# Side-chain swaps in a minibinder against ribosomal protein L7/L12

The target is 50S ribosomal protein L7/L12 from Bacteria candidate phyla.

Target sequence: MGKIIEGHFDGQNMIGPDGKTYPVPANYASKSKLIEGDTLKLTIATDGSFIYKQIGPIERKKLIARIELDNGQYVAVVGDNHYKVLYASVTYFKAQPGDEVTIVLPMSGEANWAAIEAVIGA

Starting binder sequence: EDEFLQIIEEMLENFDSLRDEFLEFYQENGDRFSPEQFQEALREYMQQFFQNQDDDDEDFQPLEDDNTFIMSARRPRRMFRDFLRFLRRQ

Predicted starting complex, target first:
Amino acid sequence: MGKIIEGHFDGQNMIGPDGKTYPVPANYASKSKLIEGDTLKLTIATDGSFIYKQIGPIERKKLIARIELDNGQYVAVVGDNHYKVLYASVTYFKAQPGDEVTIVLPMSGEANWAAIEAVIGA
Amino acid sequence: EDEFLQIIEEMLENFDSLRDEFLEFYQENGDRFSPEQFQEALREYMQQFFQNQDDDDEDFQPLEDDNTFIMSARRPRRMFRDFLRFLRRQ
Repeated sequence: MGKIIEGHFDGQNMIGPDGKTYPVPANYASKSKLIEGDTLKLTIATDGSFIYKQIGPIERKKLIARIELDNGQYVAVVGDNHYKVLYASVTYFKAQPGDEVTIVLPMSGEANWAAIEAVIGA
Repeated sequence: EDEFLQIIEEMLENFDSLRDEFLEFYQENGDRFSPEQFQEALREYMQQFFQNQDDDDEDFQPLEDDNTFIMSARRPRRMFRDFLRFLRRQ
């Protein structure tokens, strides 16, 4: 029998209903532009495969940010606000420090992480 | 209890050759690590594994319109074998 876990994305991993942390592949999170609060389903199939599906995306807003490297951590800067971005997102979109990007954030509430949607022209 | 360990336990239950490799490792190296040290090292290794997945991996192919991602069972199994090899070199 397969095992099914539903939870919400916390910026890097999935938090299950028991409060436990489940891993989320960073390339999946980056390509799918997952943001904090998105609901995910993880199915652990009987053959041991992990199947991830986004089942409850939250409302999003888009902002223009500048990518910076802050003490080994890539961040997206919007005014005085700094949002962490996944390393896999930076590499997937081929962003570099100093680049302007469109980021995705939850429509409302606080967030520590942003998803990169696109690099804005060179 | 951390769910990374539960994932590994399920793999060991379901794959005899992987379980045999772990038991051999444990027999040869089990007194080098406390259970807590082993678990922490494994957690860190698995975190890096999930953070460093390549875009070219065939096992992460989206399905049709629902944007479903599948990690084939052979990827976590290989990761665990590589982890054991890493610990042997320590």

All structures and outcomes described here are model predictions, and none has been checked by experiment.

1. The M71Y variant was dropped, as it was predicted to bind worse than the starting design, our first template. Binder M71 lay on a strand, touching target P25 and pairing its backbone with target F50. The variant could not be placed reliably, so I can only suspect that a rigid ring fitted poorly where flexible methionine had sat.

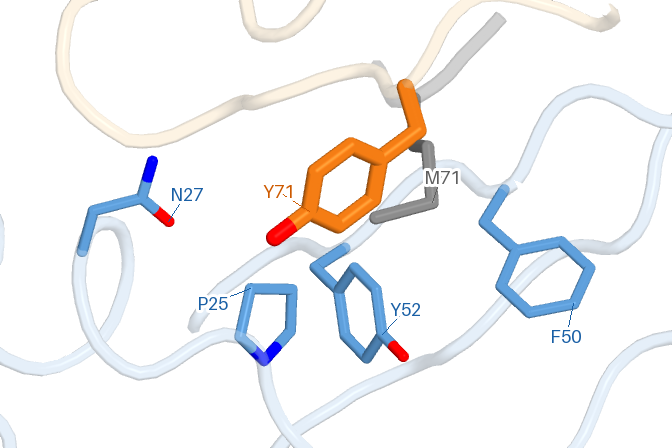
Close-up of M71Y near target P25, N27, F50 and Y52, with the old side chain gray, the new one orange and target residues blue. Here and below, any dashes link polar atoms that lie close in one sampled model; the description keeps to bonds found in a majority of the models.

2. With Q47H/F69N, predicted binding came out weaker than for the template. Binder Q47, in the third helix, had only grazed target N13, whereas strand residue F69 rested against target Y28 and K31 and paired its backbone with Y52. Losing that ring seemed the likelier cause, but the swaps came together and the resulting pose was uncertain.

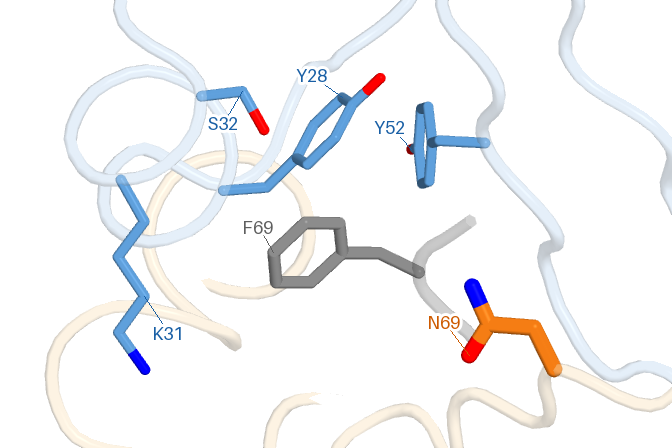
F69N beside target Y28, K31, S32 and Y52, with the variant laid onto the earlier design's pose.

3. With E10M/Q53A, computed binding stayed put. In the binder's first helix, position 10 traded a salt bridge to target K3 for nonpolar contact with K3 and I44. In a binder loop, A53 kept glutamine's contact with target P25 but lost N27. Gains and losses may have cancelled, and neither swap was kept.

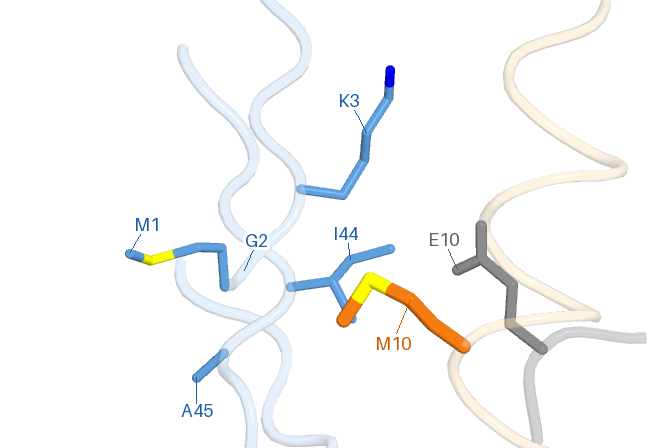
E10M near target M1, G2, K3, I44 and A45.

4. Had E3F/F69I been adopted, the target would have been held more weakly, by prediction. Binder E3, in the first helix, had touched target Y22 and formed a salt bridge with K20, though close to the like charge of D18. The other swap again removed the ring beside target Y28. With no trustworthy pose, neither could be singled out.

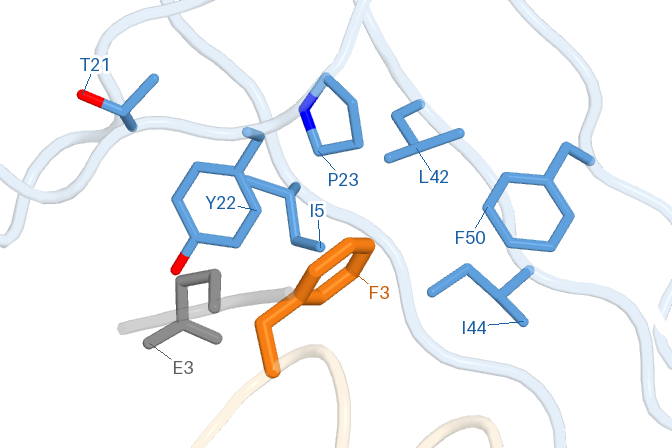
E3F among target I5, T21, Y22, P23, L42, I44 and F50.

5. The E3F/P76V variant was a keeper, predicted to bind better, and became the template. Binder F3 gave up the salt bridge but settled against target I5, Y22 and L42, a hydrophobic patch suited to a ring. V76, in the fourth helix, kept proline's contact with target F50 and added S49. Either could have supplied the gain, though E3F's presence here cast suspicion on F69I in variant 4.

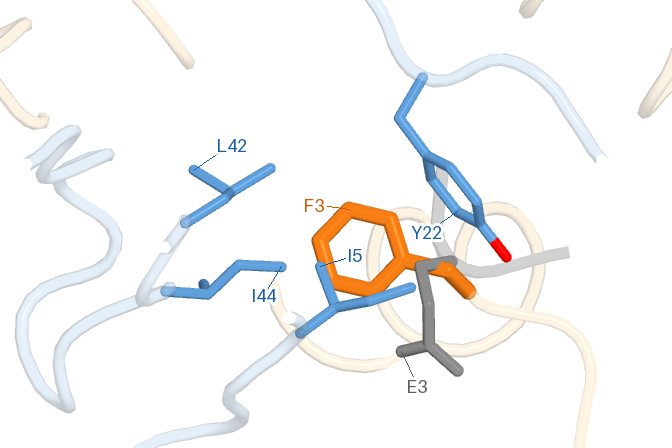
E3F against target I5, Y22, L42 and I44, with the old binder laid onto the new pose.

6. With F69N alone, modelled binding came out weaker than for the template. Binder F69 had covered target P25, N27 and Y28; asparagine reached only Y28. The backbone hydrogen bond to target Y52 survived, suggesting that strand pairing was not enough and the ring's broad nonpolar face mattered too.

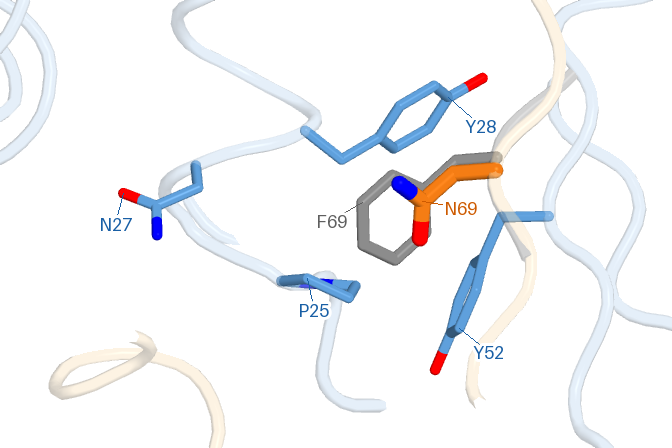
F69N beside target P25, N27, Y28 and Y52.

7. With F69E/A73I, expected binding fell sharply, and no dependable pose emerged. Glutamate put a charge where the binder's ring had met target P25 and Y28. Isoleucine added branched bulk in the fourth helix, where alanine had lain against the target's D47–G48 turn. Either could have hurt.

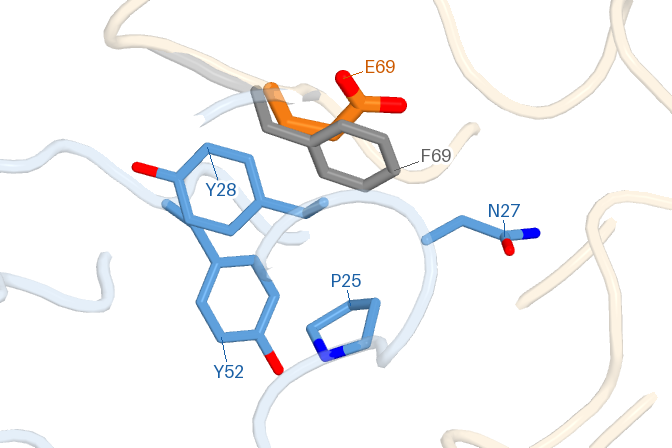
F69E beside target P25, N27, Y28 and Y52.

8. Had D55M/S72L been adopted, the target would have been held about as tightly, according to the model. Binder loop residue M55 leaned on target N27, K31 and Y92, which aspartate had only brushed, while position 72 stayed at the fringe of target S49. The added contact brought no evident benefit, and the template stood.

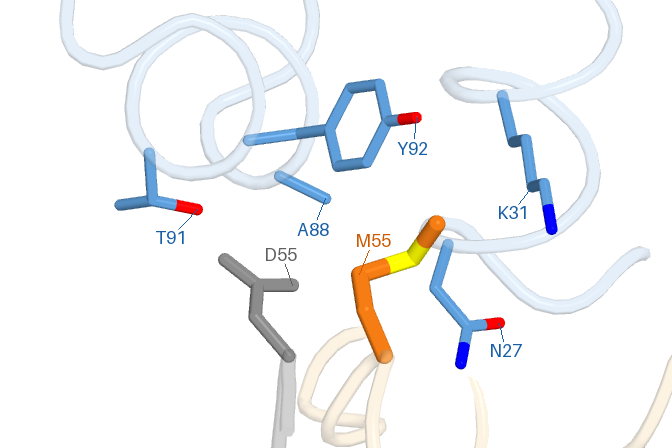
D55M near target N27, K31, A88, T91 and Y92.

9. The D57M variant brought no predicted gain or loss and was set aside. Neither side chain at this binder loop position engaged the target consistently, which probably explained the indifference.

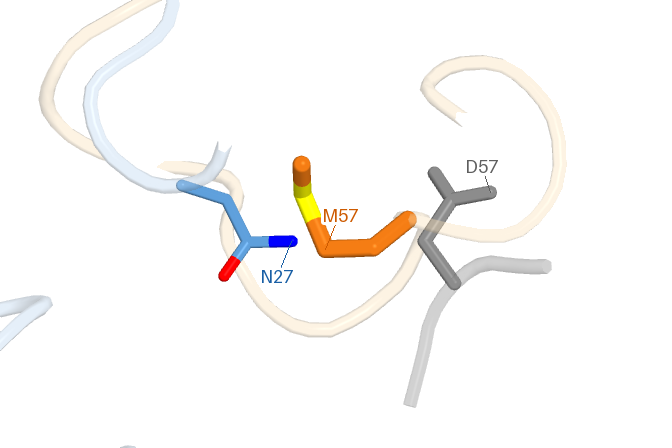
D57M with target N27.

10. With A73G, predicted binding came out stronger, making this the new template. Binder position 73 lost alanine's contact with target D47 and G48 but made a backbone hydrogen bond to S49. Removing the methyl group may have let the main chain sit more comfortably against this turn. Elsewhere, binder F3 picked up target P23 and F50.

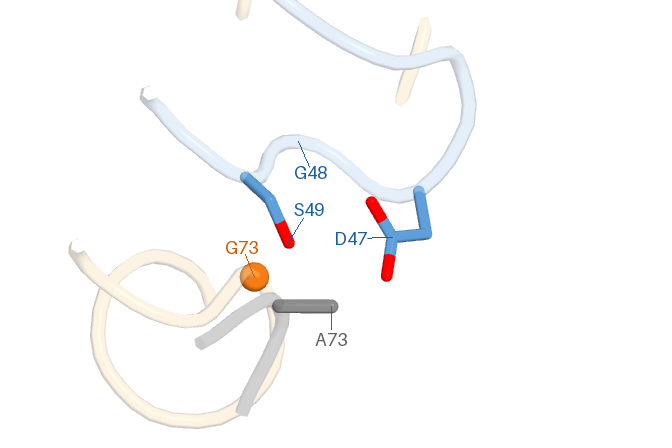
A73G at target D47, G48 and S49.

11. With I7L, computed binding held steady, and the swap was not kept. In the binder's first helix, isoleucine had touched target I44 and F50, while leucine touched only F50. The I44 contact was apparently dispensable.

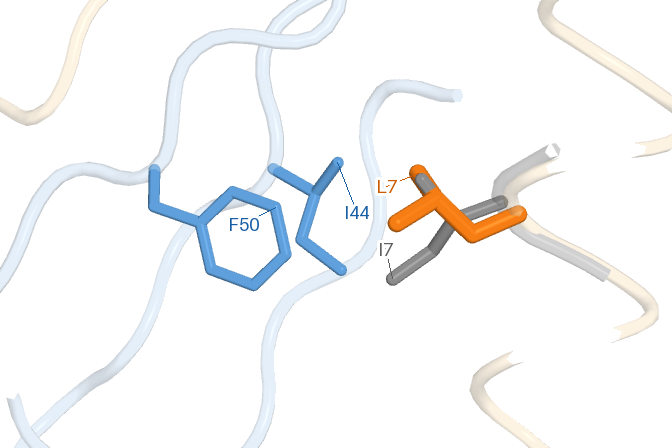
I7L beside target I44 and F50.

12. With I7V/M11L adopted, the target was expected to be held more tightly, so both swaps entered the template. Binder V7 kept target F50 and lost I44. One helical turn along, L11 only skimmed target T46, D47 and G48, where methionine had rested on G48. These thinner contacts did not explain the gain, and neither swap could be credited alone.

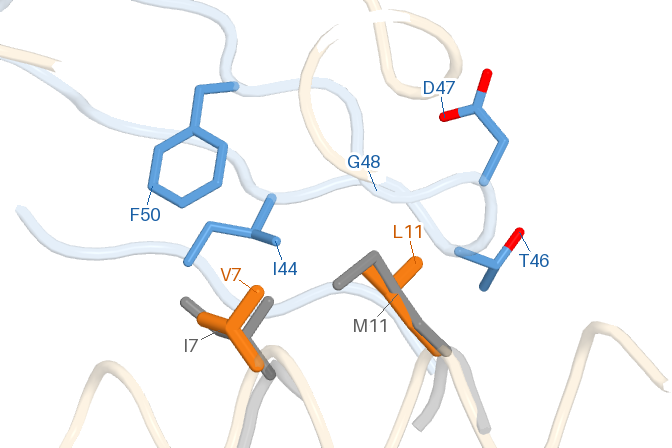
I7V/M11L near target I44, T46, D47, G48 and F50.

13. The N67D variant showed no real change in predicted binding and was left behind. On the binder's second strand, asparagine had lightly touched target Y28, S32 and Y52 through Q54. Aspartate formed a backbone hydrogen bond with Q54, a kind of contact that needs no particular side chain.

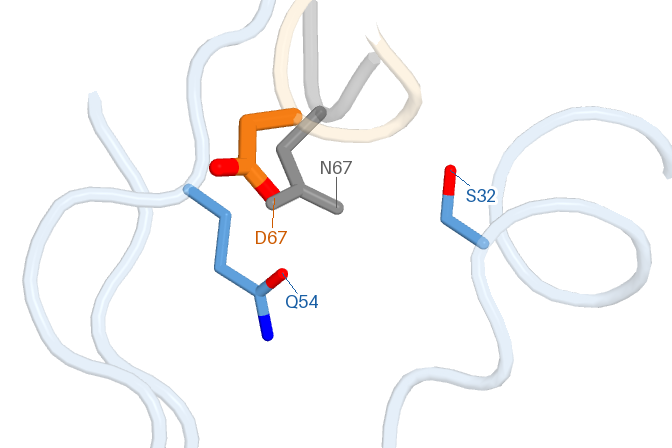
N67D near target S32 and Q54.

14. With E10D, modelled binding came out about equal to the template's, which was retained. Binder E10 had hydrogen-bonded to the backbone of target M1, and the shorter aspartate found no lasting partner. That bond to the chain's tip was probably worth little.

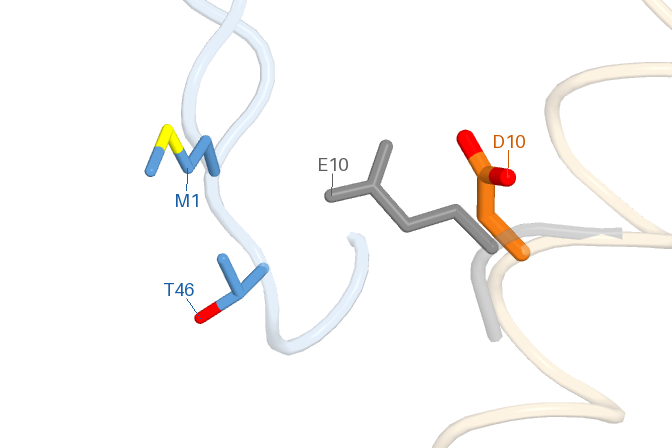
E10D near target M1 and T46.

15. With F3E/E10D, predicted binding went down. Binder F3 had been nestled among target Y22, P23, I44 and F50; glutamate kept only Y22, and D10 again lacked a partner. Since E10D alone had been neutral, the likely cause was replacing a ring with a carboxylate on a hydrophobic patch.

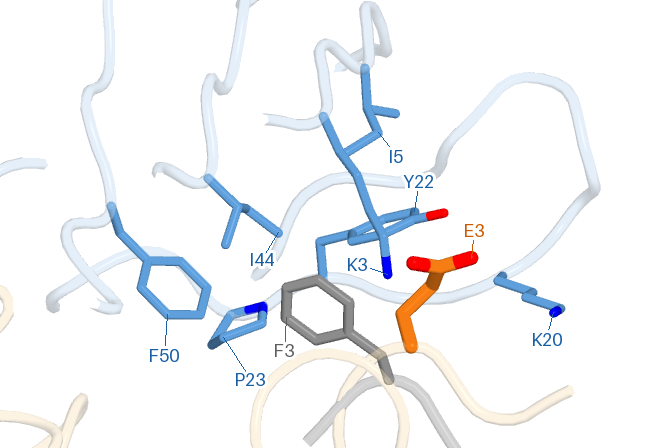
F3E among target K3, I5, K20, Y22, P23, I44 and F50.

16. With P62Y adopted, the model had the target held more tightly, and this became the template. Proline, on the binder's first strand, had made no persistent contact. Tyrosine reached target N27, Y28 and K31, plausibly extending the interface by laying its ring along that helix. Binder F3 also shifted toward target K3 and I4, and D2 gained a salt bridge to target K20, so some benefit may have been indirect.

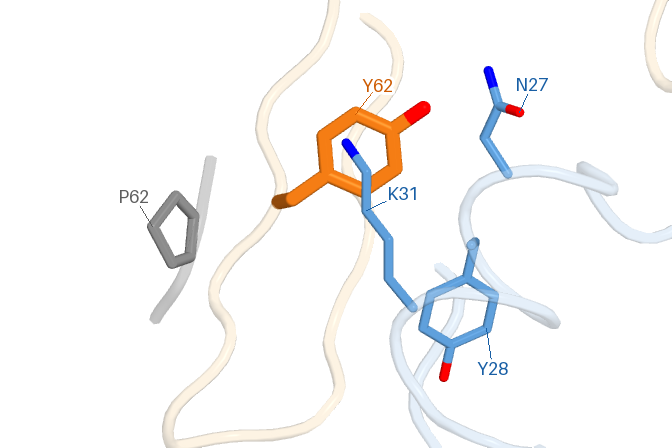
P62Y against target N27, Y28 and K31.

17. The F50W variant was dropped, with far worse predicted binding. The binder's F50, in the third helix, had fitted against target P23, V24, P25 and Y52, with a backbone hydrogen bond to A26. Tryptophan kept both prolines, reached the target's own F50 and hydrogen-bonded to Y52, but lost V24 and the bond to A26. The larger ring probably pushed the backbone out of position.

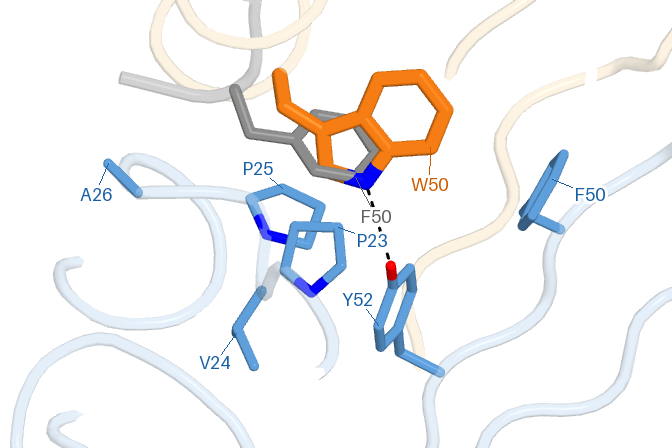
Binder swap F50W among target P23, V24, P25, A26, F50 and Y52.

The best design overall was variant 16, carrying E3F/I7V/M11L/P62Y/A73G/P76V. It had a confidently modelled interface and was predicted to bind far better than the starting design.

Final binder sequence: EDFFLQVIEELLENFDSLRDEFLEFYQENGDRFSPEQFQEALREYMQQFFQNQDDDDEDFQYLEDDNTFIMSGRRVRRMFRDFLRFLRRQ

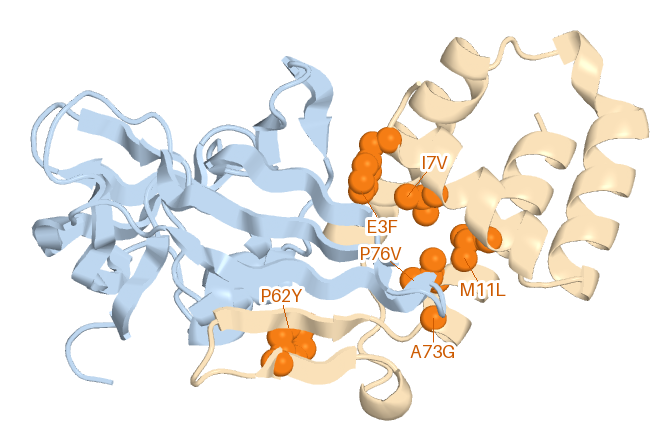
The whole final complex, with the target pale blue, the binder pale orange and side chains that differ from the start as orange spheres.

For this target, the predictions favor aromatic side chains at four binder positions: phenylalanine at 3 on the patch around target I5, Y22 and I44; phenylalanine at 50 along target P23 to P25; phenylalanine at 69 against target P25 and Y28; and tyrosine at 62 beside target N27, Y28 and K31. These accompany a binder strand, 67 to 71, whose backbone pairs with target F50, Y52 and Q54. Glycine is favored at binder 73, next to target S49. Aliphatic residues at binder 7, 11 and 76 are compatible, though V7, L11 and V76 arrived only in paired swaps.

The predictions argue against larger or stiffer side chains at binder 50 and 71, polar replacements at 69, and a carboxylate at 3. Changes at binder 10, 53, 55, 57, 67 and 72 made little computed difference, even when they added contacts.